# Nanobody variants against a bacterial MORN repeat protein

The target is a MORN repeat variant from bacteria.

Target sequence: MGKTCAEVPTPKSTPVKPTELIDGVTIKYHADGQSIWSRGRIIDGEPDGYWEWYRKDGTLKRSGHFNRGESVGEWITYDRDGQPYKRSQKANAAPDTLHKK

Starting nanobody, numbered sequentially along the chain: ELQLVESGGGLVQAGGSLTVSCAASGDISRILFIGWSRQAPGKERELVAEINRVGVTRYADTVKGRFTISRDNAKNTLYLQMNSLKPEDTAMYYCAAGRIYSSGRIPWHWGQGTQVTVSG

This is the structural model for those sequences.
Amino acid sequence: MGKTCAEVPTPKSTPVKPTELIDGVTIKYHADGQSIWSRGRIIDGEPDGYWEWYRKDGTLKRSGHFNRGESVGEWITYDRDGQPYKRSQKANAAPDTLHKK
Amino acid sequence: ELQLVESGGGLVQAGGSLTVSCAASGDISRILFIGWSRQAPGKERELVAEINRVGVTRYADTVKGRFTISRDNAKNTLYLQMNSLKPEDTAMYYCAAGRIYSSGRIPWHWGQGTQVTVSG
């Protein structure tokens, strides 16, 4: 996640993305507040486990996994018909810091 | 309007198996993901398993390898096969779906729940 602008608040002209938490799953919306942008678990402030990203029309754009904020495993990008068209493999080992404190 | 009706809960011995079902009816056309959450007494509801529009499944760590979610599109029915049940799996199991409405936000829809009790 390396300090990208996607999760860093930016001042002024960038809208804040609405967020909901349902059953332990965080849902983030596109800036319009109407379309799902992404969803997955956050543990201790960091993404963890399986995450999905969506286009404004509701189609799945990308899926992948985190281990306590670090991208791991296979990441898949989908076309608008739901077919995978790009796959990348991240390192499958991240520092294993316990979820508890 | 989307309706979700669960069935198949009951009492089962530890180590046993049970299948719960969720029948979906009404406006099912814009479901983005559908699955199962559970709530045990005194605990927060948690996601157990779900399947999205492209057929990708996800599972809580506590049920991986034991539970299998599946979908019968001809019947608009979602199943959760639960094997190797443990007393910790005792909970009310809810079918839950997220879908796009014209007003934009994804409301969650839940059924009434079906109780699964694992003894022993």

All structures and outcomes here are computational predictions, and none has been checked by experiment.

## 1. E50D/R58K

This pair of CDR2 mutations is expected to hurt. In the starting nanobody, E50 forms a salt bridge with target R39 near the like-charged target E52, while R58 lies against target Y50. Both charges are conserved, yet the variant cannot be placed reliably. Side-chain reach or shape may matter, though the two effects cannot be separated.

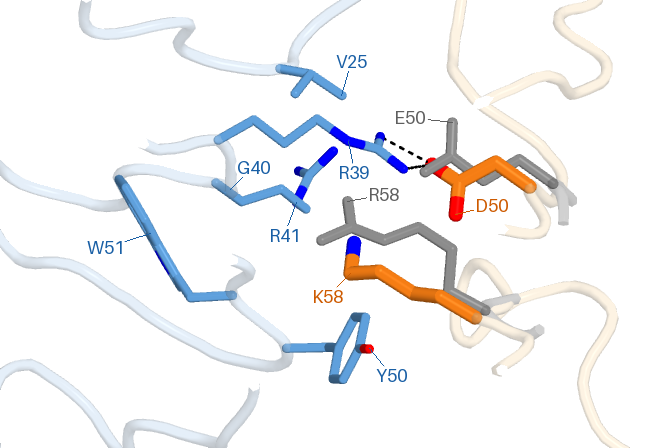
E50D/R58K near target R39 and Y50, with old side chains gray, new ones orange and target residues blue. Here and below, any dashes link polar atoms that lie close in one sampled model; the text goes by what most predictions agree on, which may be fewer bonds.

## 2. F33E/I100V

F33E/I100V should also hurt relative to the start. F33 in CDR1 rests against target I36 and R39, whereas I100 in CDR3 only grazes target D57 and G58. No dependable binding geometry emerges for the variant. Burying a carboxylate where a phenyl ring sat is a plausible cost, but it is not tested alone.

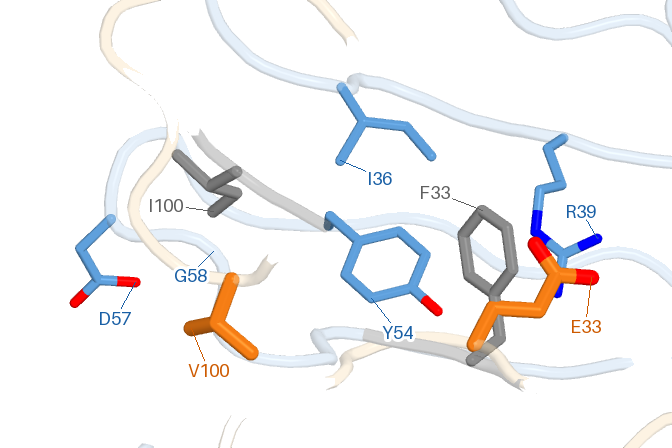
F33E/I100V laid onto the earlier pose, with target I36, R39, D57 and G58.

## 3. L32Y/F33E

Combining L32Y with F33E is predicted to hurt. Binder L32 originally touches target G58, next to the patch covered by binder F33. The variant's placement is uncertain, so its new contacts are unknown. With F33E now common to two poorer variants, suspicion falls on the glutamate, without clearing the tyrosine.

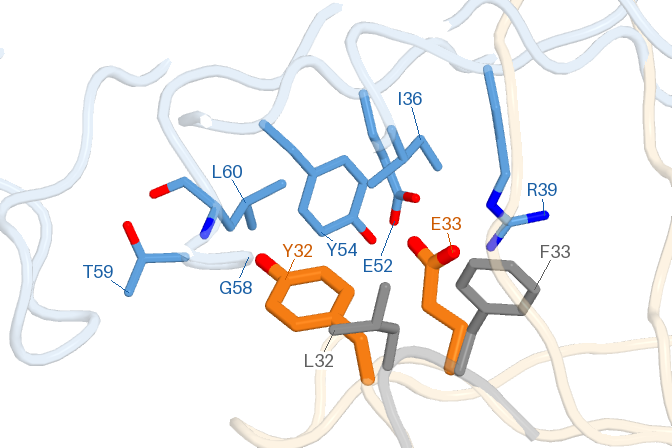
L32Y/F33E superposed on the earlier pose, beside target I36, R39 and G58.

## 4. E50Y/W108K

The expectation for E50Y/W108K is that it hurts, leaving the start as the current lead. One mutation removes the acid paired with target R39. The other puts a charge where the CDR3 tryptophan covered target I22 and I27. Either could be disruptive, and the model settles on no clear arrangement.

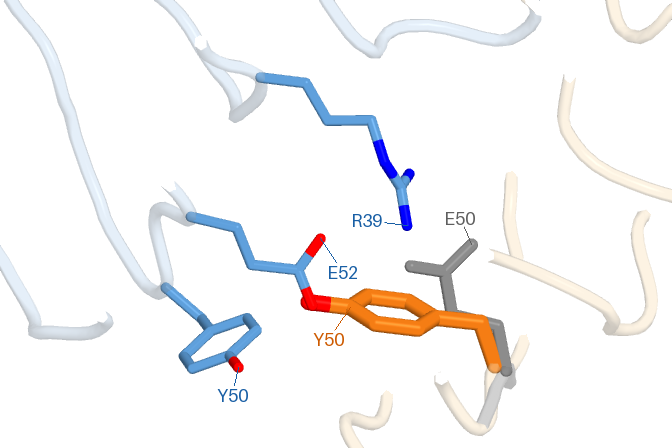
E50Y overlaid on the earlier pose, with target R39, Y50 and E52.

## 5. I100Q

I100Q is expected to help a great deal, and this variant becomes the current lead. Where isoleucine merely brushed target D57 and G58, glutamine lies against target S35 and hydrogen bonds to it and to the backbone of target K56. An amide seems well suited to these polar loops.

Other contacts appear too: binder L32 meets target I36 and makes a backbone hydrogen bond to target Y54, and binder W110 hydrogen bonds to target D23. Some of the benefit may therefore come from better overall seating.

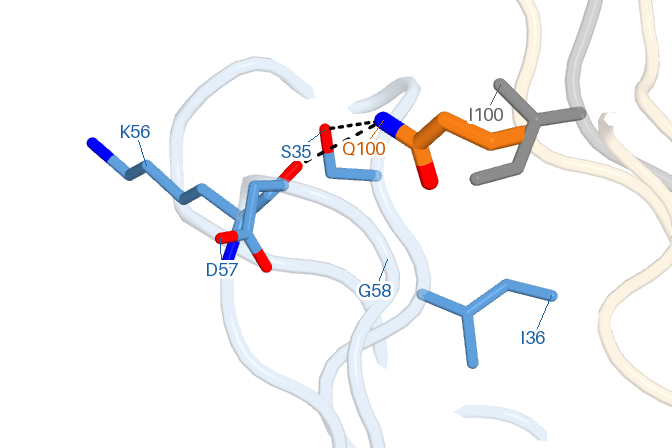
I100Q among target S35, K56, D57 and G58.

## 6. F33M

On the new lead, F33M is predicted to hurt badly. The phenylalanine sits against target I36, R39 and Y54, and with methionine the complex has no trustworthy pose. Since methionine is also nonpolar, this site probably needs the flat, rigid surface of a ring as well as hydrophobicity.

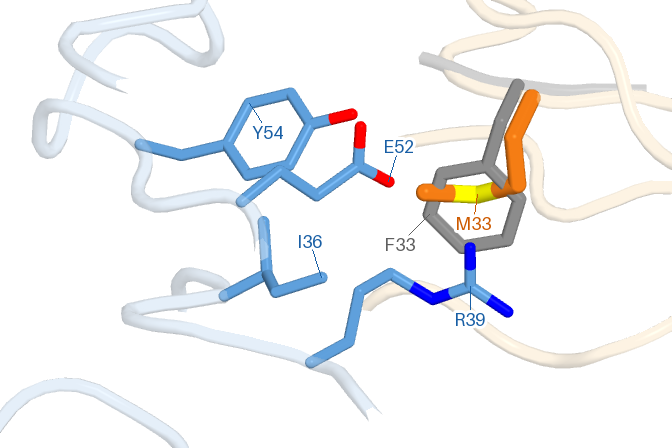
F33M beside target I36, R39 and Y54.

## 7. V54Y/Q100I

Together, V54Y and Q100I should hurt severely. Binder V54 in CDR2 nestles among target L60, Y78 and G82, where tyrosine would need much more room. Restoring isoleucine at 100 removes the amide that bonded to target S35 and K56. The variant cannot be docked with confidence, and the reversal of a helpful mutation obscures the tyrosine's share.

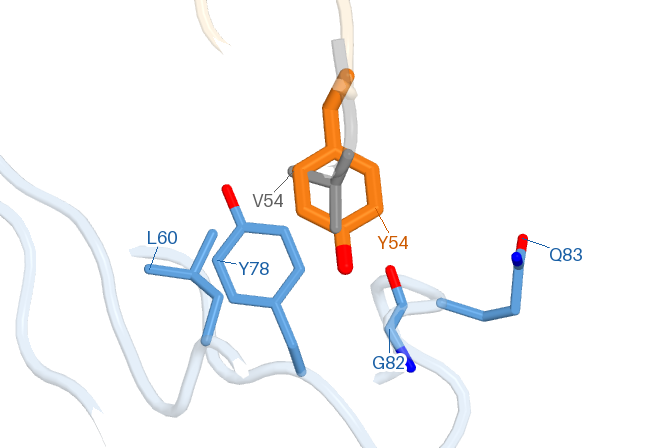
V54Y with target L60, Y78 and G82.

## 8. T57V

T57V is expected to make little difference and is not kept. Neither threonine nor valine at this CDR2 position holds a lasting contact with the target. Elsewhere, binder Q100 gains contact with target D57, while binder L32 loses its interactions with target I36 and Y54, at no evident net cost.

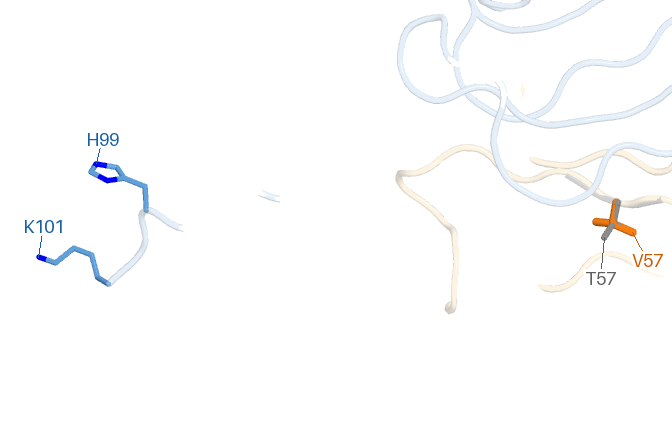
T57V, with target H99 and K101 drawn.

## 9. V56G/W108F

V56G/W108F is predicted to help, and both mutations join Q100 in the current lead. Glycine gives up most of the valine's contact with target Y50, and phenylalanine keeps target I22 but no longer reaches I27. The nanobody shifts, losing the L32 contacts with target I36 and Y54 and the hydrogen bond from R53 to the backbone of target G58.

These losses do not explain the improvement. Smaller side chains may permit a more comfortable fit, but neither mutation can be credited alone.

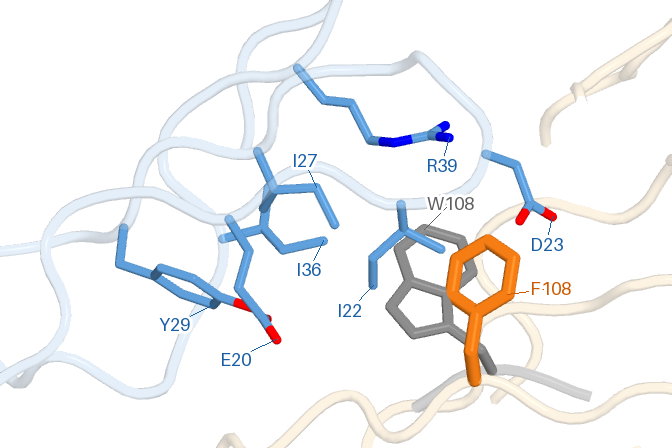
W108F near target I22, I27 and Y29.

## 10. E50D

Shortening E50 to aspartate, E50D, should be roughly neutral, so the lead keeps glutamate. Aspartate retains both the salt bridge to target R39 and the proximity to target E52. In this background either acid appears to serve. That hints at R58K as the liability in variant 1, although the background there differs.

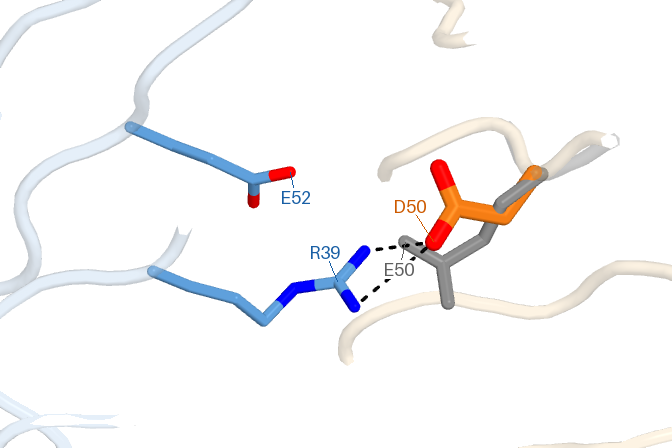
E50D with target R39 and E52.

## 11. V54Y

On its own, V54Y is expected to hurt greatly. Valine fits against target L60, Y78 and G82, but tyrosine only skims L60 and G82. The binder moves, and its L32 leaves target G58, its D61 loses a salt bridge to target R41, and its W110 loses the hydrogen bond to target D23. The ring seems too bulky to sit as valine does.

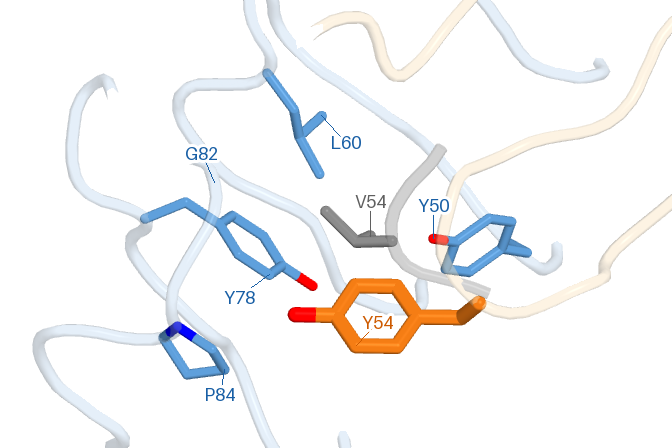
V54Y alongside target Y50, L60, Y78 and G82.

## 12. Q100V/P107R

The CDR3 pair Q100V/P107R is predicted to help and is carried forward as the current lead. Binder Q100, by now hydrogen bonded to the backbone of target G58, becomes a valine that hardly reaches that residue. Neither proline nor arginine at 107 engages the target consistently.

The gains lie between the mutated positions. The backbone of binder G104 hydrogen bonds to target S35, binder R105 bonds to target Q34, and binder I106 meets target Y29, although binder L32 loses target G58. The loop may be rearranging so that the glutamine becomes dispensable, and either mutation could contribute.

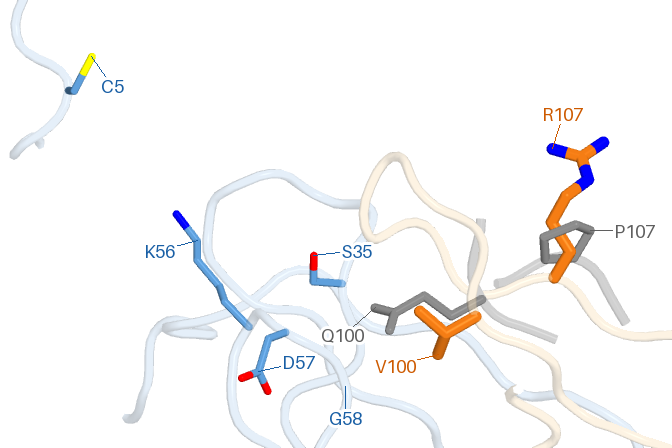
Q100V/P107R with target S35, K56, D57 and G58.

## 13. I106W

I106W is expected neither to help nor to hurt, and the lead is unchanged. Isoleucine contacts target I27, Y29 and I36 and shares a backbone hydrogen bond with target Q34. Tryptophan keeps those nonpolar partners, adds target I22 and hydrogen bonds to Y29, while binder L32 regains target G58. However, the hydrogen bonds to target Q34 disappear, as does packing of binder F108 with target I27 and binder W110 with target D23. The exchange looks about even.

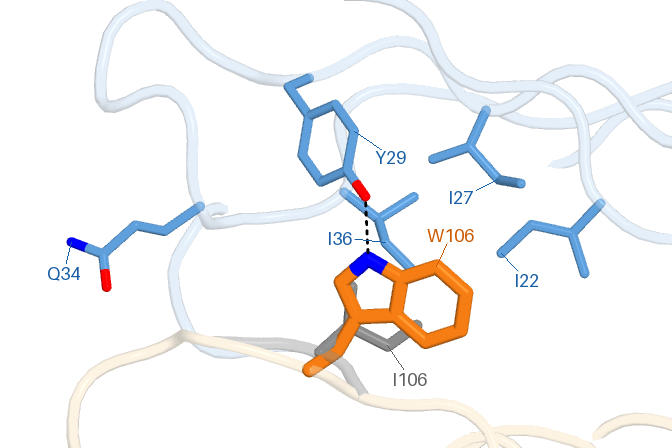
I106W among target I22, I27, Y29, Q34 and I36.

## 14. V54Y/F108Y

Introducing both tyrosines, V54Y/F108Y, should hurt substantially. Binder Y54 contacts target L60 and G82 and hydrogen bonds to the L60 backbone, but lacks valine's contact with target Y78. Binder Y108 keeps target I22 and I27 and adds a hydrogen bond to target R39. Meanwhile, binder R105 loses its bond to target Q34, and binder W110 its packing against target D23. Given variant 11, V54Y is the likelier cause, and the effect of F108Y remains open.

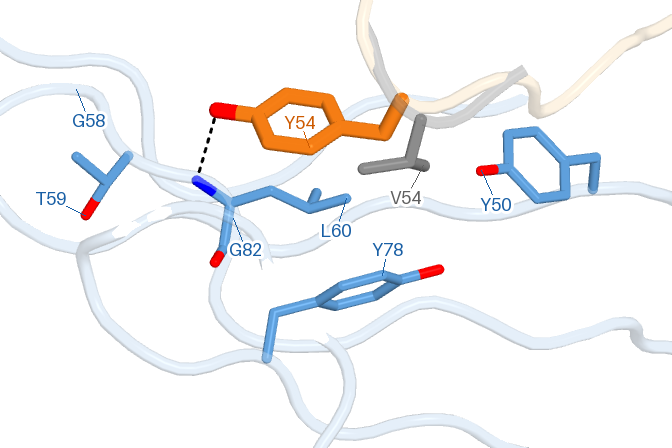
V54Y near target G58, L60, Y78 and G82.

## 15. R58I

R58I is predicted to hurt sharply. In the current lead, the arginine lies along target Y50, hydrogen bonds to its backbone and forms a salt bridge with target E52. Isoleucine preserves only the nonpolar contact, and binder I106 also parts from target Y29. Arginine's polar interactions apparently outweigh any repulsion from nearby target R39.

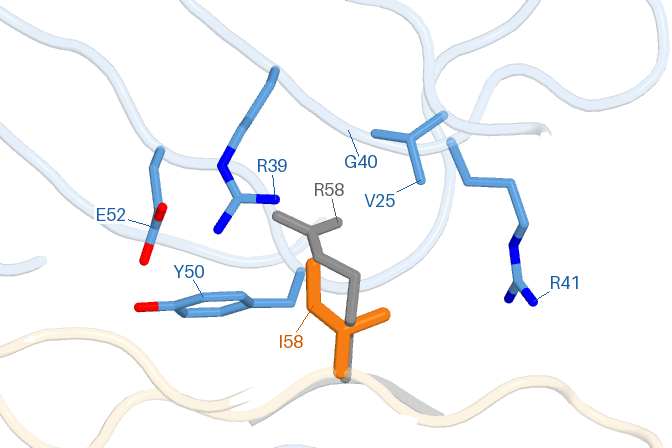
R58I beside target R39, Y50 and E52.

## 16. N52Y/I106W

N52Y/I106W is expected to hurt by a wide margin. Binder N52 trades its hydrogen bond to target Y50 for ring contacts with target Y50 and E52. Its CDR2 neighbours lose packing, V54 with target L60 and R58 with target Y50. Binder W106 covers much the same surface as in variant 13, where it is neutral. Crowding by the new tyrosine is thus the more probable explanation.

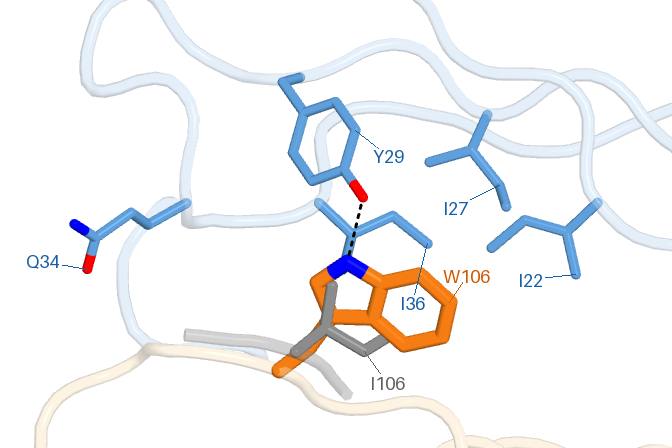
I106W with target I22, I27, Y29, Q34 and I36.

## 17. F108M

F108M should hurt, and the lead keeps phenylalanine. The ring now spans target I22 and I27, whereas methionine reaches only I22. Binder R58 picks up target V25, but the hydrogen bonds from binder G104 and R105 to target S35 and Q34 are lost. A ring here may help to position the rest of CDR3.

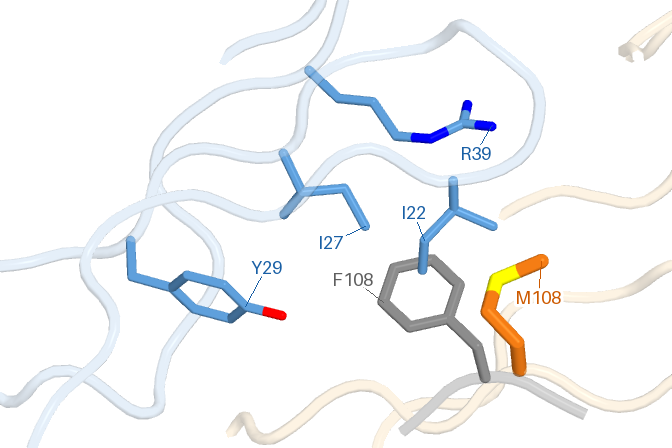
F108M near target I22, I27 and Y29.

## The best design and what the target favors

The best design overall is variant 12, which carries V56G/I100V/P107R/W108F relative to the start. It is predicted to be far better than the starting nanobody, with a confidently modelled interface.

Final sequence: ELQLVESGGGLVQAGGSLTVSCAASGDISRILFIGWSRQAPGKERELVAEINRVGGTRYADTVKGRFTISRDNAKNTLYLQMNSLKPEDTAMYYCAAGRVYSSGRIRFHWGQGTQVTVSG

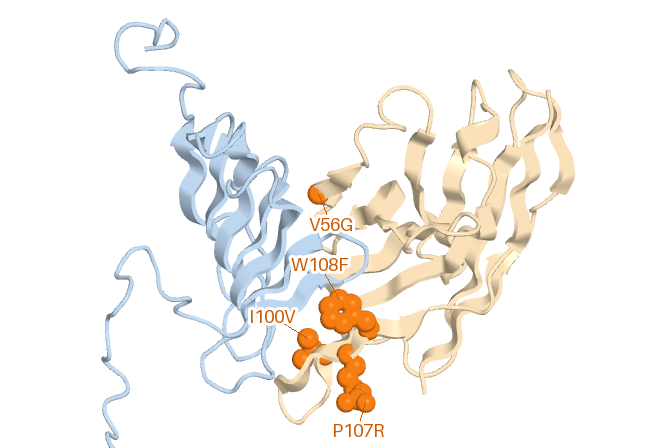
The whole final complex, with the target pale blue, the binder pale orange and side chains that differ from the start as orange spheres.

The predictions favor nonpolar cover for target I22, I27, Y29 and I36, supplied by isoleucine or tryptophan at binder 106 and phenylalanine at 108. They also favor CDR3 hydrogen bonds to the target loop at Q34 and S35, whether from binder Q100 or, in the best design, from G104, R105 and the I106 backbone. Framework residues S37, R45, L47 and W110 surround target D23, though no variant tests them.

In CDR1, the preference is for phenylalanine at 33, against target R39. In CDR2, it is for an acid at 50 to pair with that arginine, a small polar residue at 52 to bond to target Y50, a compact valine at 54 against target L60 and Y78, and arginine at 58 to engage target Y50 and E52.

On the binder, the predictions argue against tyrosine at 54 and probably at 52, methionine in place of the rings at 33 and 108, and isoleucine at 58. Extra local contacts from a larger side chain offer no predicted advantage here when contacts elsewhere are lost.